The target is the small subunit of bacterial exodeoxyribonuclease 7, an enzyme that degrades single-stranded DNA. The site is a mostly helical surface rich in charged side chains, and the binder is an antibody Fv. All structures and binding effects described here are computed, and none are measured.

Target sequence: MTKKKQVSSFEQNLKRLEEISEKLESEEIGLDDAIELFEKGVKLSKSCLATLKNAELKITELKKDLSDFSDDEDDELDE

Starting heavy and light chains: VH: EVQLVESGGGLVQPGGSLRLSCAASGFTIKFYDIHWVRQAPGKGLEWVAATDALLSYTTYADSVKGRFTISADTSKNTAYLQMNSLRAEDTAVYYCAREMKGVPNAFEYWGQGTLVTVSS VL: DIQMTQSPSSLSASVGDRVTITCRASQSIVDALAWYQQKPGKAPKLLIYSASSLQSGVPSRFSGSRSGTDFTLTISSLQPEDFATYYCQQGFGIPTFGQGTKVEIK

A model of the two together, with the target as the first chain:
């Protein structure tokens, strides 16, 4: 009966990526700081992509389970 | 040479407060996530908190949420862990660790730890 | 939270033995798995990151592998300096550690 807690790190990493993008657009940033920010952005993007891949796999399994059970219409309201 | 040095540990009564410091040298904490990990005597490792000083983001383990506050002072190249409402189960060696560049939540460098004892 | 179930909790082995330690994640963590070595009174030391990548300065007798949610640390030929406690740790979500495996040299 264990419920898996949603990992909030995905939403946090998206916000961190948004803030990195804003800082990189700043005329105040130096080259060394820009390189460090870009590297952090690549790391966060890889983490986000991994989370999306896991979510895609889980959704595929759930759609398969739902299809085996019935033809109900509840799937279209969540998009 | 990359180095992390924890300080501020000691004996404190339950309900008390303590502030730990993690002084960094050989790198600038501005661009690294800094973590606190603790280990109760004779027990395993437990992650406690993380800070991203550049973006001012913090994350906490459920066991310490609301009682502990992680922070960083980039001008002093130092991270802090403010611990309030301490309990006996908070007794541990507290390590600070630097997250590896390019690999989320992999801890490449560690300090030697500072002991916190919460006892009557 | 993602639970890491590490086994065995302890083992004894002789110098030269092949030693295998396993961790299972309670859900997919892709390859976000690190292995640490800790000797008494010392901080942990990173051995393996991203499931199979060897950290700089770590002897090549250490290796890591992944099969689904099962992860393995292997020491191909145990040396006297390898007696220690080993921890796995997932970095996919909020970090969590396995319970540790104490390796004793006979």

Numbering is sequential along each chain. At the start, the heavy chain covers target residues from Q12 to K43, including the basic R16, K40 and K43 and the acidic D33, E36 and E39. The light chain meets target A50, T51 and N54. Each candidate is compared with the baseline, the best design so far.

## Candidate 1

Light S28->Y replaces a CDR-L1 serine that hydrogen bonds to target N54, partly through its backbone. Predicted affinity falls. No reliable pose emerges, so the cause is uncertain, though tyrosine may be too large for this close polar contact. The baseline stays.

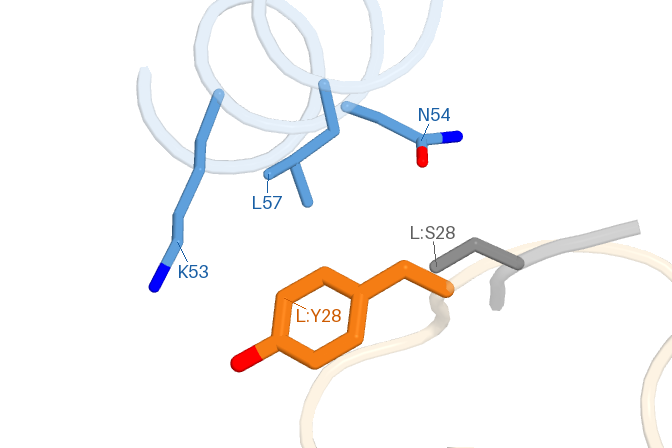
Light S28->Y near target K53, N54 and L57, with the old side chain gray, the new one orange and the target's residues blue. The close-ups each come from a single predicted structure, whose polar contacts are dashed; the discussion ignores those that don't recur across predictions.

## Candidate 2

Heavy D33->Y removes an aspartate that forms salt bridges with target R16 and K40, while heavy L55->I alters a leucine lying against target R16, E19, I20 and K23. The pair is predicted to impair binding severely and is dropped. The complex cannot be modelled with confidence. Losing the acid is a plausible cause, but the edits are not tested apart.

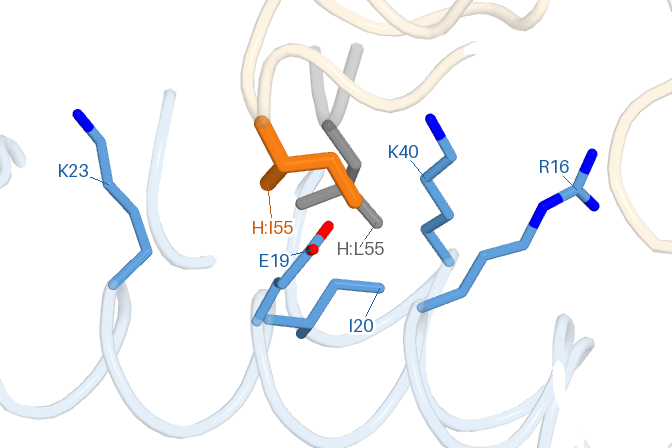
Heavy L55->I with target R16, E19, I20, K23 and K40.

## Candidate 3

Heavy Y57->D takes away a ring resting on target Q12, K15, R16 and E19, and light S28->H changes the partner of target N54. This candidate underperforms in silico and is discarded. Its pose is too uncertain to interpret, although aspartate would offer much less packing surface than tyrosine.

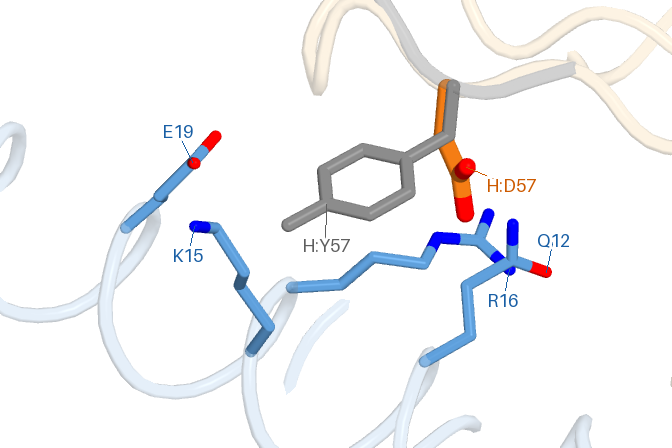
Heavy Y57->D, overlaid on the earlier pose, with target Q12, K15, R16 and E19.

## Candidate 4

Light V30->L lengthens a CDR-L1 side chain that only grazes target A50 and N54. The edit is predicted to improve binding and joins the baseline. Leucine settles against target A50, K53 and N54, probably because its extra reach closes a gap. Meanwhile, the heavy M100 backbone gains a hydrogen bond to target K43, and heavy L54 moves from target L37 and K40 to K23.

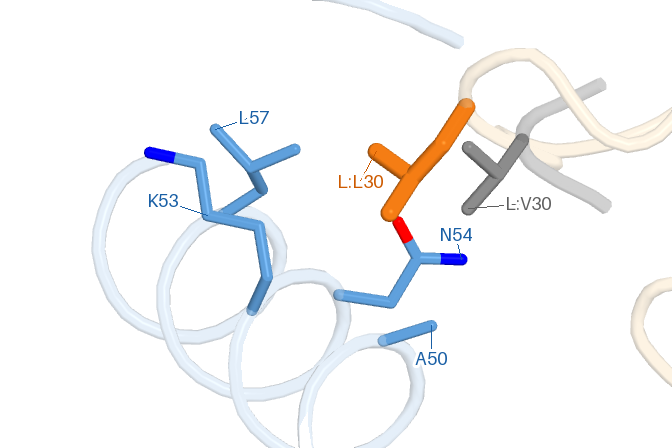
Light V30->L with target A50, K53, N54 and L57.

## Candidate 5

Light F92->L swaps out a CDR-L3 ring that covers target A50, T51 and N54. Predicted affinity falls, so phenylalanine stays. Leucine keeps only target A50, light L30 loses target N54, and the heavy M100 hydrogen bond disappears. In this baseline, the ring may help hold neighboring contacts in place.

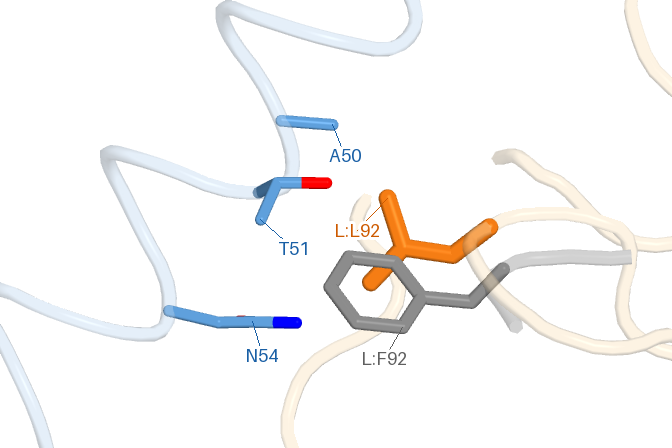
Light F92->L with target A50, T51 and N54.

## Candidate 6

The edits are heavy F31->W, D33->T and L55->E. In the baseline, heavy F31 touches target D33, E36 and L37, heavy D33 pairs with target R16 and K40, and heavy L55 lies on target R16, I20 and K23. The combination underperforms in silico and is set aside.

The pose shifts, taking heavy W31 to target K23, E28 and I29. Heavy T33 only hydrogen bonds to target R16, heavy E55 finds no lasting partner, and heavy D52 leaves target R16 and K40 for K23. The new contacts apparently do not repay the loss of the original charge network.

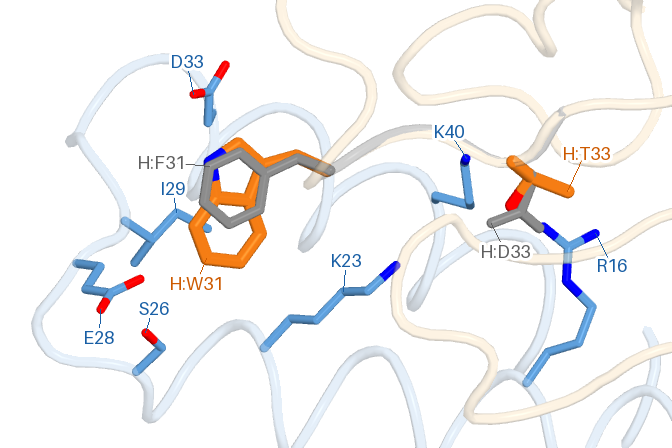
Heavy F31->W and D33->T, with the old binder overlaid on the new pose, among target R16, K23, S26, E28, I29, D33 and K40.

## Candidate 7

Heavy L54->W enlarges a CDR-H2 residue touching target K23, and heavy P104->V replaces a CDR-H3 proline against target K43. Predicted affinity rises, and both edits enter the baseline. In a shifted pose, tryptophan lies across target D33, E36 and L37, while valine keeps target K43 and adds S47. Broader packing is the likely reason, though neither edit can be credited alone.

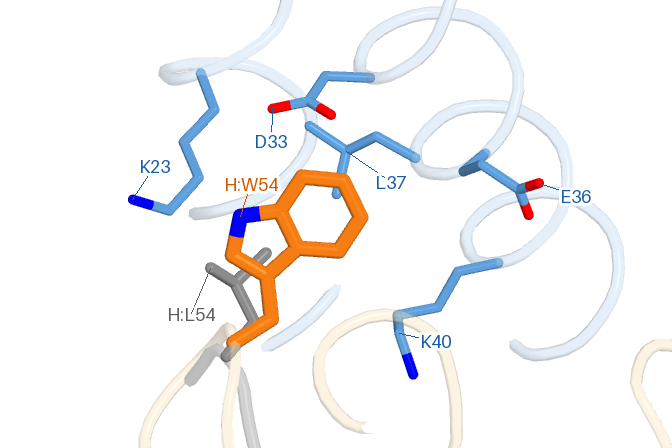
Heavy L54->W with target K23, D33, E36, L37 and K40.

## Candidate 8

Heavy L55->N changes the leucine on target R16, I20 and K23, and heavy T59->E changes a hydrogen bond partner of target Q12. Light L30->V shortens the side chain on target A50, K53 and N54. Together they are predicted to impair binding, and none is kept.

Asparagine makes no stable contact, and glutamate and valine only brush their former partners. The pose also moves, pulling heavy D52 off target R16 and K40 and close to the like-charged E19. Thinner packing and this repulsion probably both contribute.

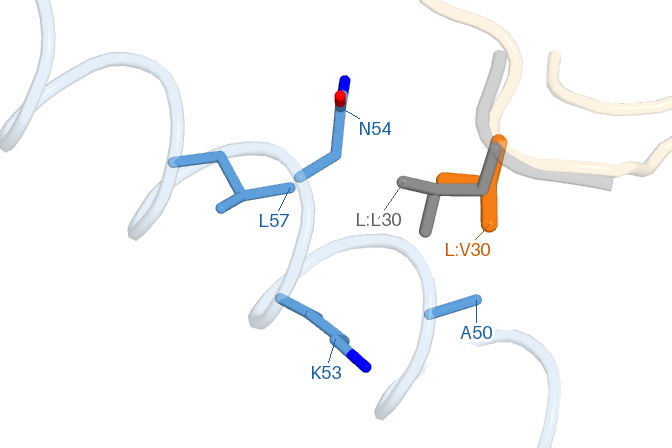
Light L30->V with target A50, K53, N54 and L57.

## Candidate 9

Heavy D52->W removes an acid paired with target R16 and K40, and heavy V104->D puts an acid where valine meets target K43 and S47. Predicted affinity falls sharply, leaving the baseline unchanged. Tryptophan nestles against target I20, L37 and K40, and aspartate forms a salt bridge with target K43 but loses S47. These gains seem a poor trade for the original salt bridges and valine packing.

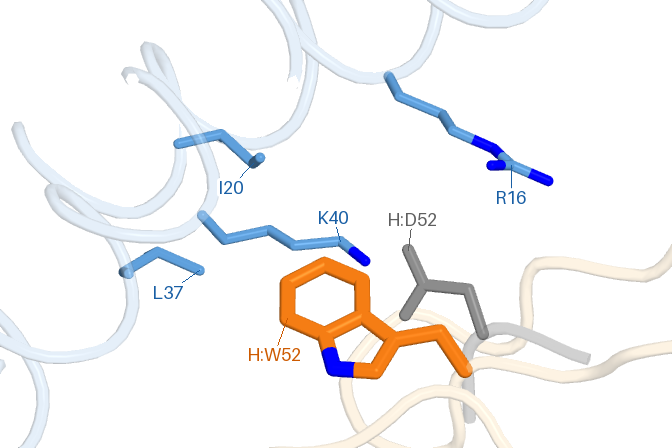
Heavy D52->W with target R16, I20, L37 and K40.

## Candidate 10

Heavy E99->L replaces the salt bridge partner of target K43, and light S28->T adds a methyl group to the serine bonded to target N54. The candidate underperforms badly in silico and is dropped. Leucine hardly reaches target K43, and threonine touches target N54 without hydrogen bonding. CDR-H3 rearranges, with heavy M100 and V104 losing target K43 as heavy G102 bonds to it. Losing polar anchors on both chains likely explains the decline.

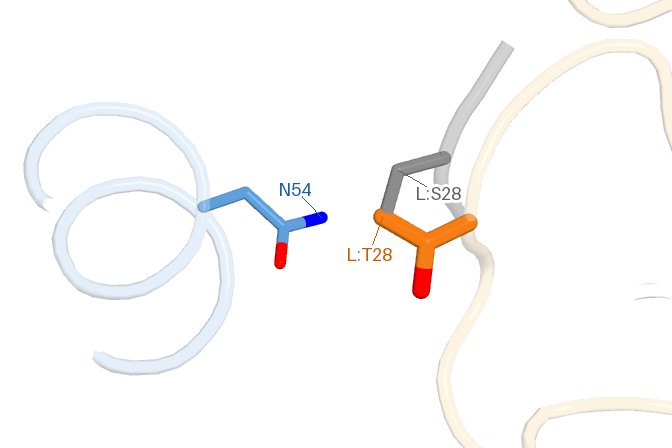
Light S28->T with target N54.

## Candidate 11

Heavy F31->Y adds a hydroxyl to the ring on target E36, while heavy D33->E and D52->F alter the aspartates paired with target R16 and K40. The set is predicted to impair binding greatly and is not adopted. No dependable pose is available to explain this. Disturbing both acids is the natural suspect, even though glutamate retains the charge.

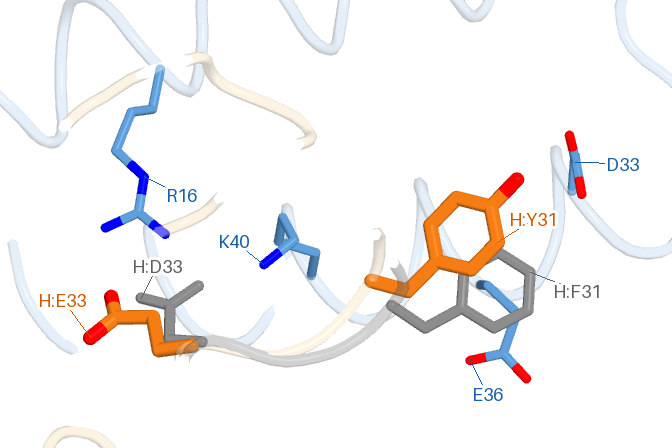
Heavy D33->E and F31->Y, overlaid on the earlier pose, with target R16, D33, E36 and K40.

## Candidate 12

Light I94->F changes a CDR-L3 residue with no consistent target contact. Predicted affinity is essentially unchanged, so the baseline keeps isoleucine. The ring does reach target Q6, S8 and S9, but this polar edge may offer little reward for hydrophobic packing.

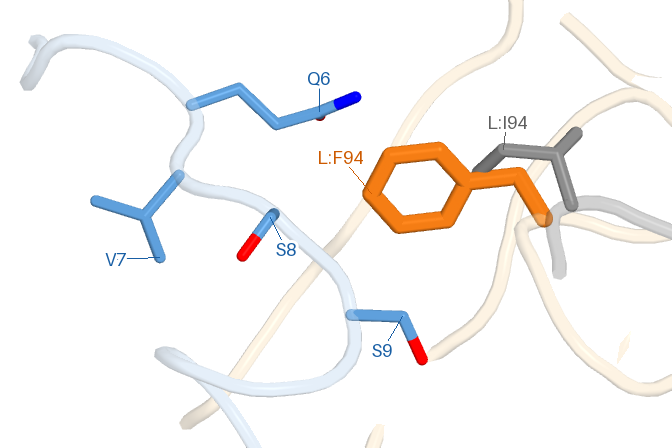
Light I94->F with target Q6, V7, S8 and S9.

## Candidate 13

This candidate combines heavy F31->Y, at the ring on target E36, with heavy G102->T, which skims target K43, and light G93->D, which has no regular partner. It outperforms the baseline in silico, and all three edits carry forward.

Tyrosine keeps target E36 and hydrogen bonds to target D33, aspartate hydrogen bonds to target S9, and threonine still only skims target K43. Adding polar contacts while sparing the salt bridges probably helps, although the individual contributions are unknown. Heavy Y31 was also in candidate 11, which suggests the trouble there came from the accompanying edits.

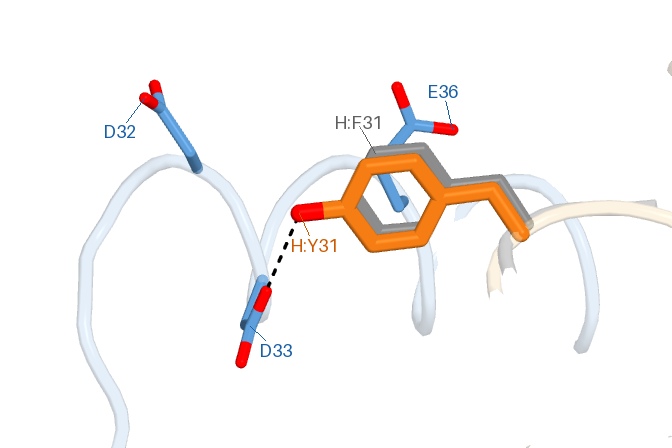
Heavy F31->Y with target D32, D33 and E36.

## Candidate 14

Heavy Y31->R replaces the tyrosine on target D33 and E36, and heavy D52->W removes a partner of target R16 and K40. Heavy Y57->N shrinks the ring that spans target Q12, K15, R16 and E19. Predicted affinity falls, and the baseline stands.

Arginine forms a salt bridge with target D33, and tryptophan again meets target I20, L37 and K40. Asparagine hydrogen bonds to target R16 and E19 but gives up Q12 and K15. The lost heavy D52 salt bridges and aromatic coverage plausibly outweigh these additions.

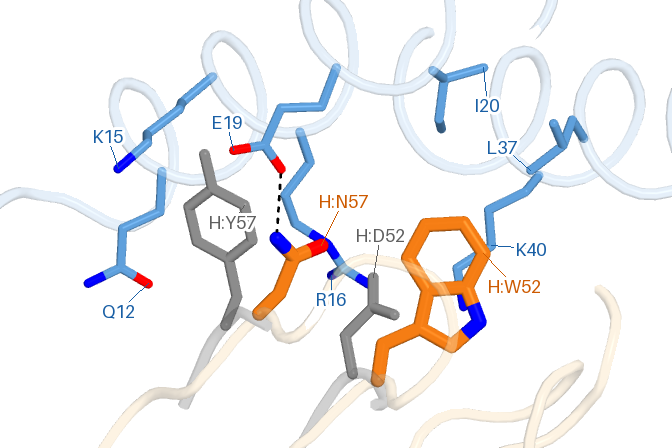
Heavy Y57->N and D52->W with target Q12, K15, R16, E19, I20, L37 and K40.

## Candidate 15

Light F92->L is tried on the current baseline, where the ring still covers target A50, T51 and N54. The candidate performs about the same in silico and is not adopted. Leucine only brushes those residues, so its own contacts do not explain the tie. Unlike in candidate 5, no contacts are lost elsewhere, perhaps because the intervening edits steady the interface.

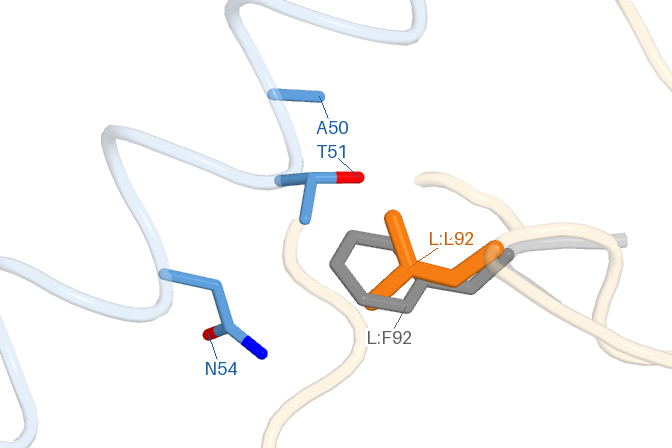
Light F92->L with target A50, T51 and N54.

## What the predictions favor

Candidate 13 is the best design overall, with a confidently modelled interface and predicted binding far better than the start. It carries heavy F31->Y, L54->W, G102->T and P104->V, plus light V30->L and G93->D.

Final heavy and light chains: VH: EVQLVESGGGLVQPGGSLRLSCAASGFTIKYYDIHWVRQAPGKGLEWVAATDAWLSYTTYADSVKGRFTISADTSKNTAYLQMNSLRAEDTAVYYCAREMKTVVNAFEYWGQGTLVTVSS VL: DIQMTQSPSSLSASVGDRVTITCRASQSILDALAWYQQKPGKAPKLLIYSASSLQSGVPSRFSGSRSGTDFTLTISSLQPEDFATYYCQQGFDIPTFGQGTKVEIK

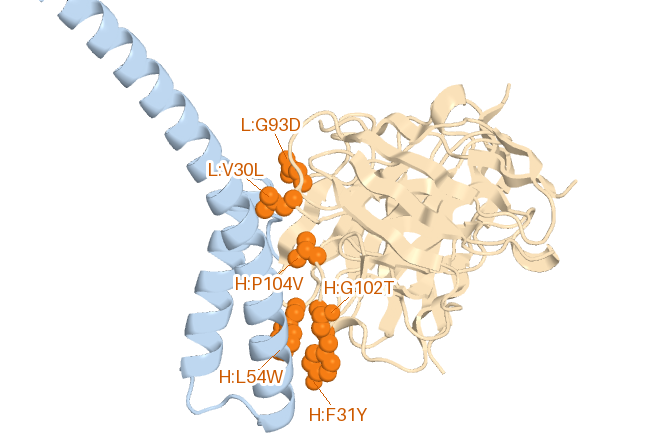
The whole final complex, with the target pale blue, the binder pale orange and side chains that differ from the start as orange spheres.

The predictions favor matched charges: aspartates at heavy 33 and 52 for target R16 and K40, and glutamate at heavy 99 for target K43. Every candidate that changes one of these underperforms in silico, though always alongside other edits. Heavy K30 and K101 face target D33, E36 and E39 but are never varied.

Around those charges, the favored design packs closely, with tryptophan at heavy 54, leucine at heavy 55, tyrosine at heavy 57 and valine at heavy 104. Leucine at light 30 is the one gain traced to a single edit. Phenylalanine is the safer choice at light 92, although its predicted advantage depends on the background. Hydrogen bonds come from heavy Y31 and T59 and light S28 and D93.

The models argue against trading the paired acids for hydrophobic side chains, making heavy 55 or 57 small and polar, or enlarging light S28. Extra bulk at light 94 brings no predicted benefit. On this target, new contacts are favored mainly when the existing charge network stays intact.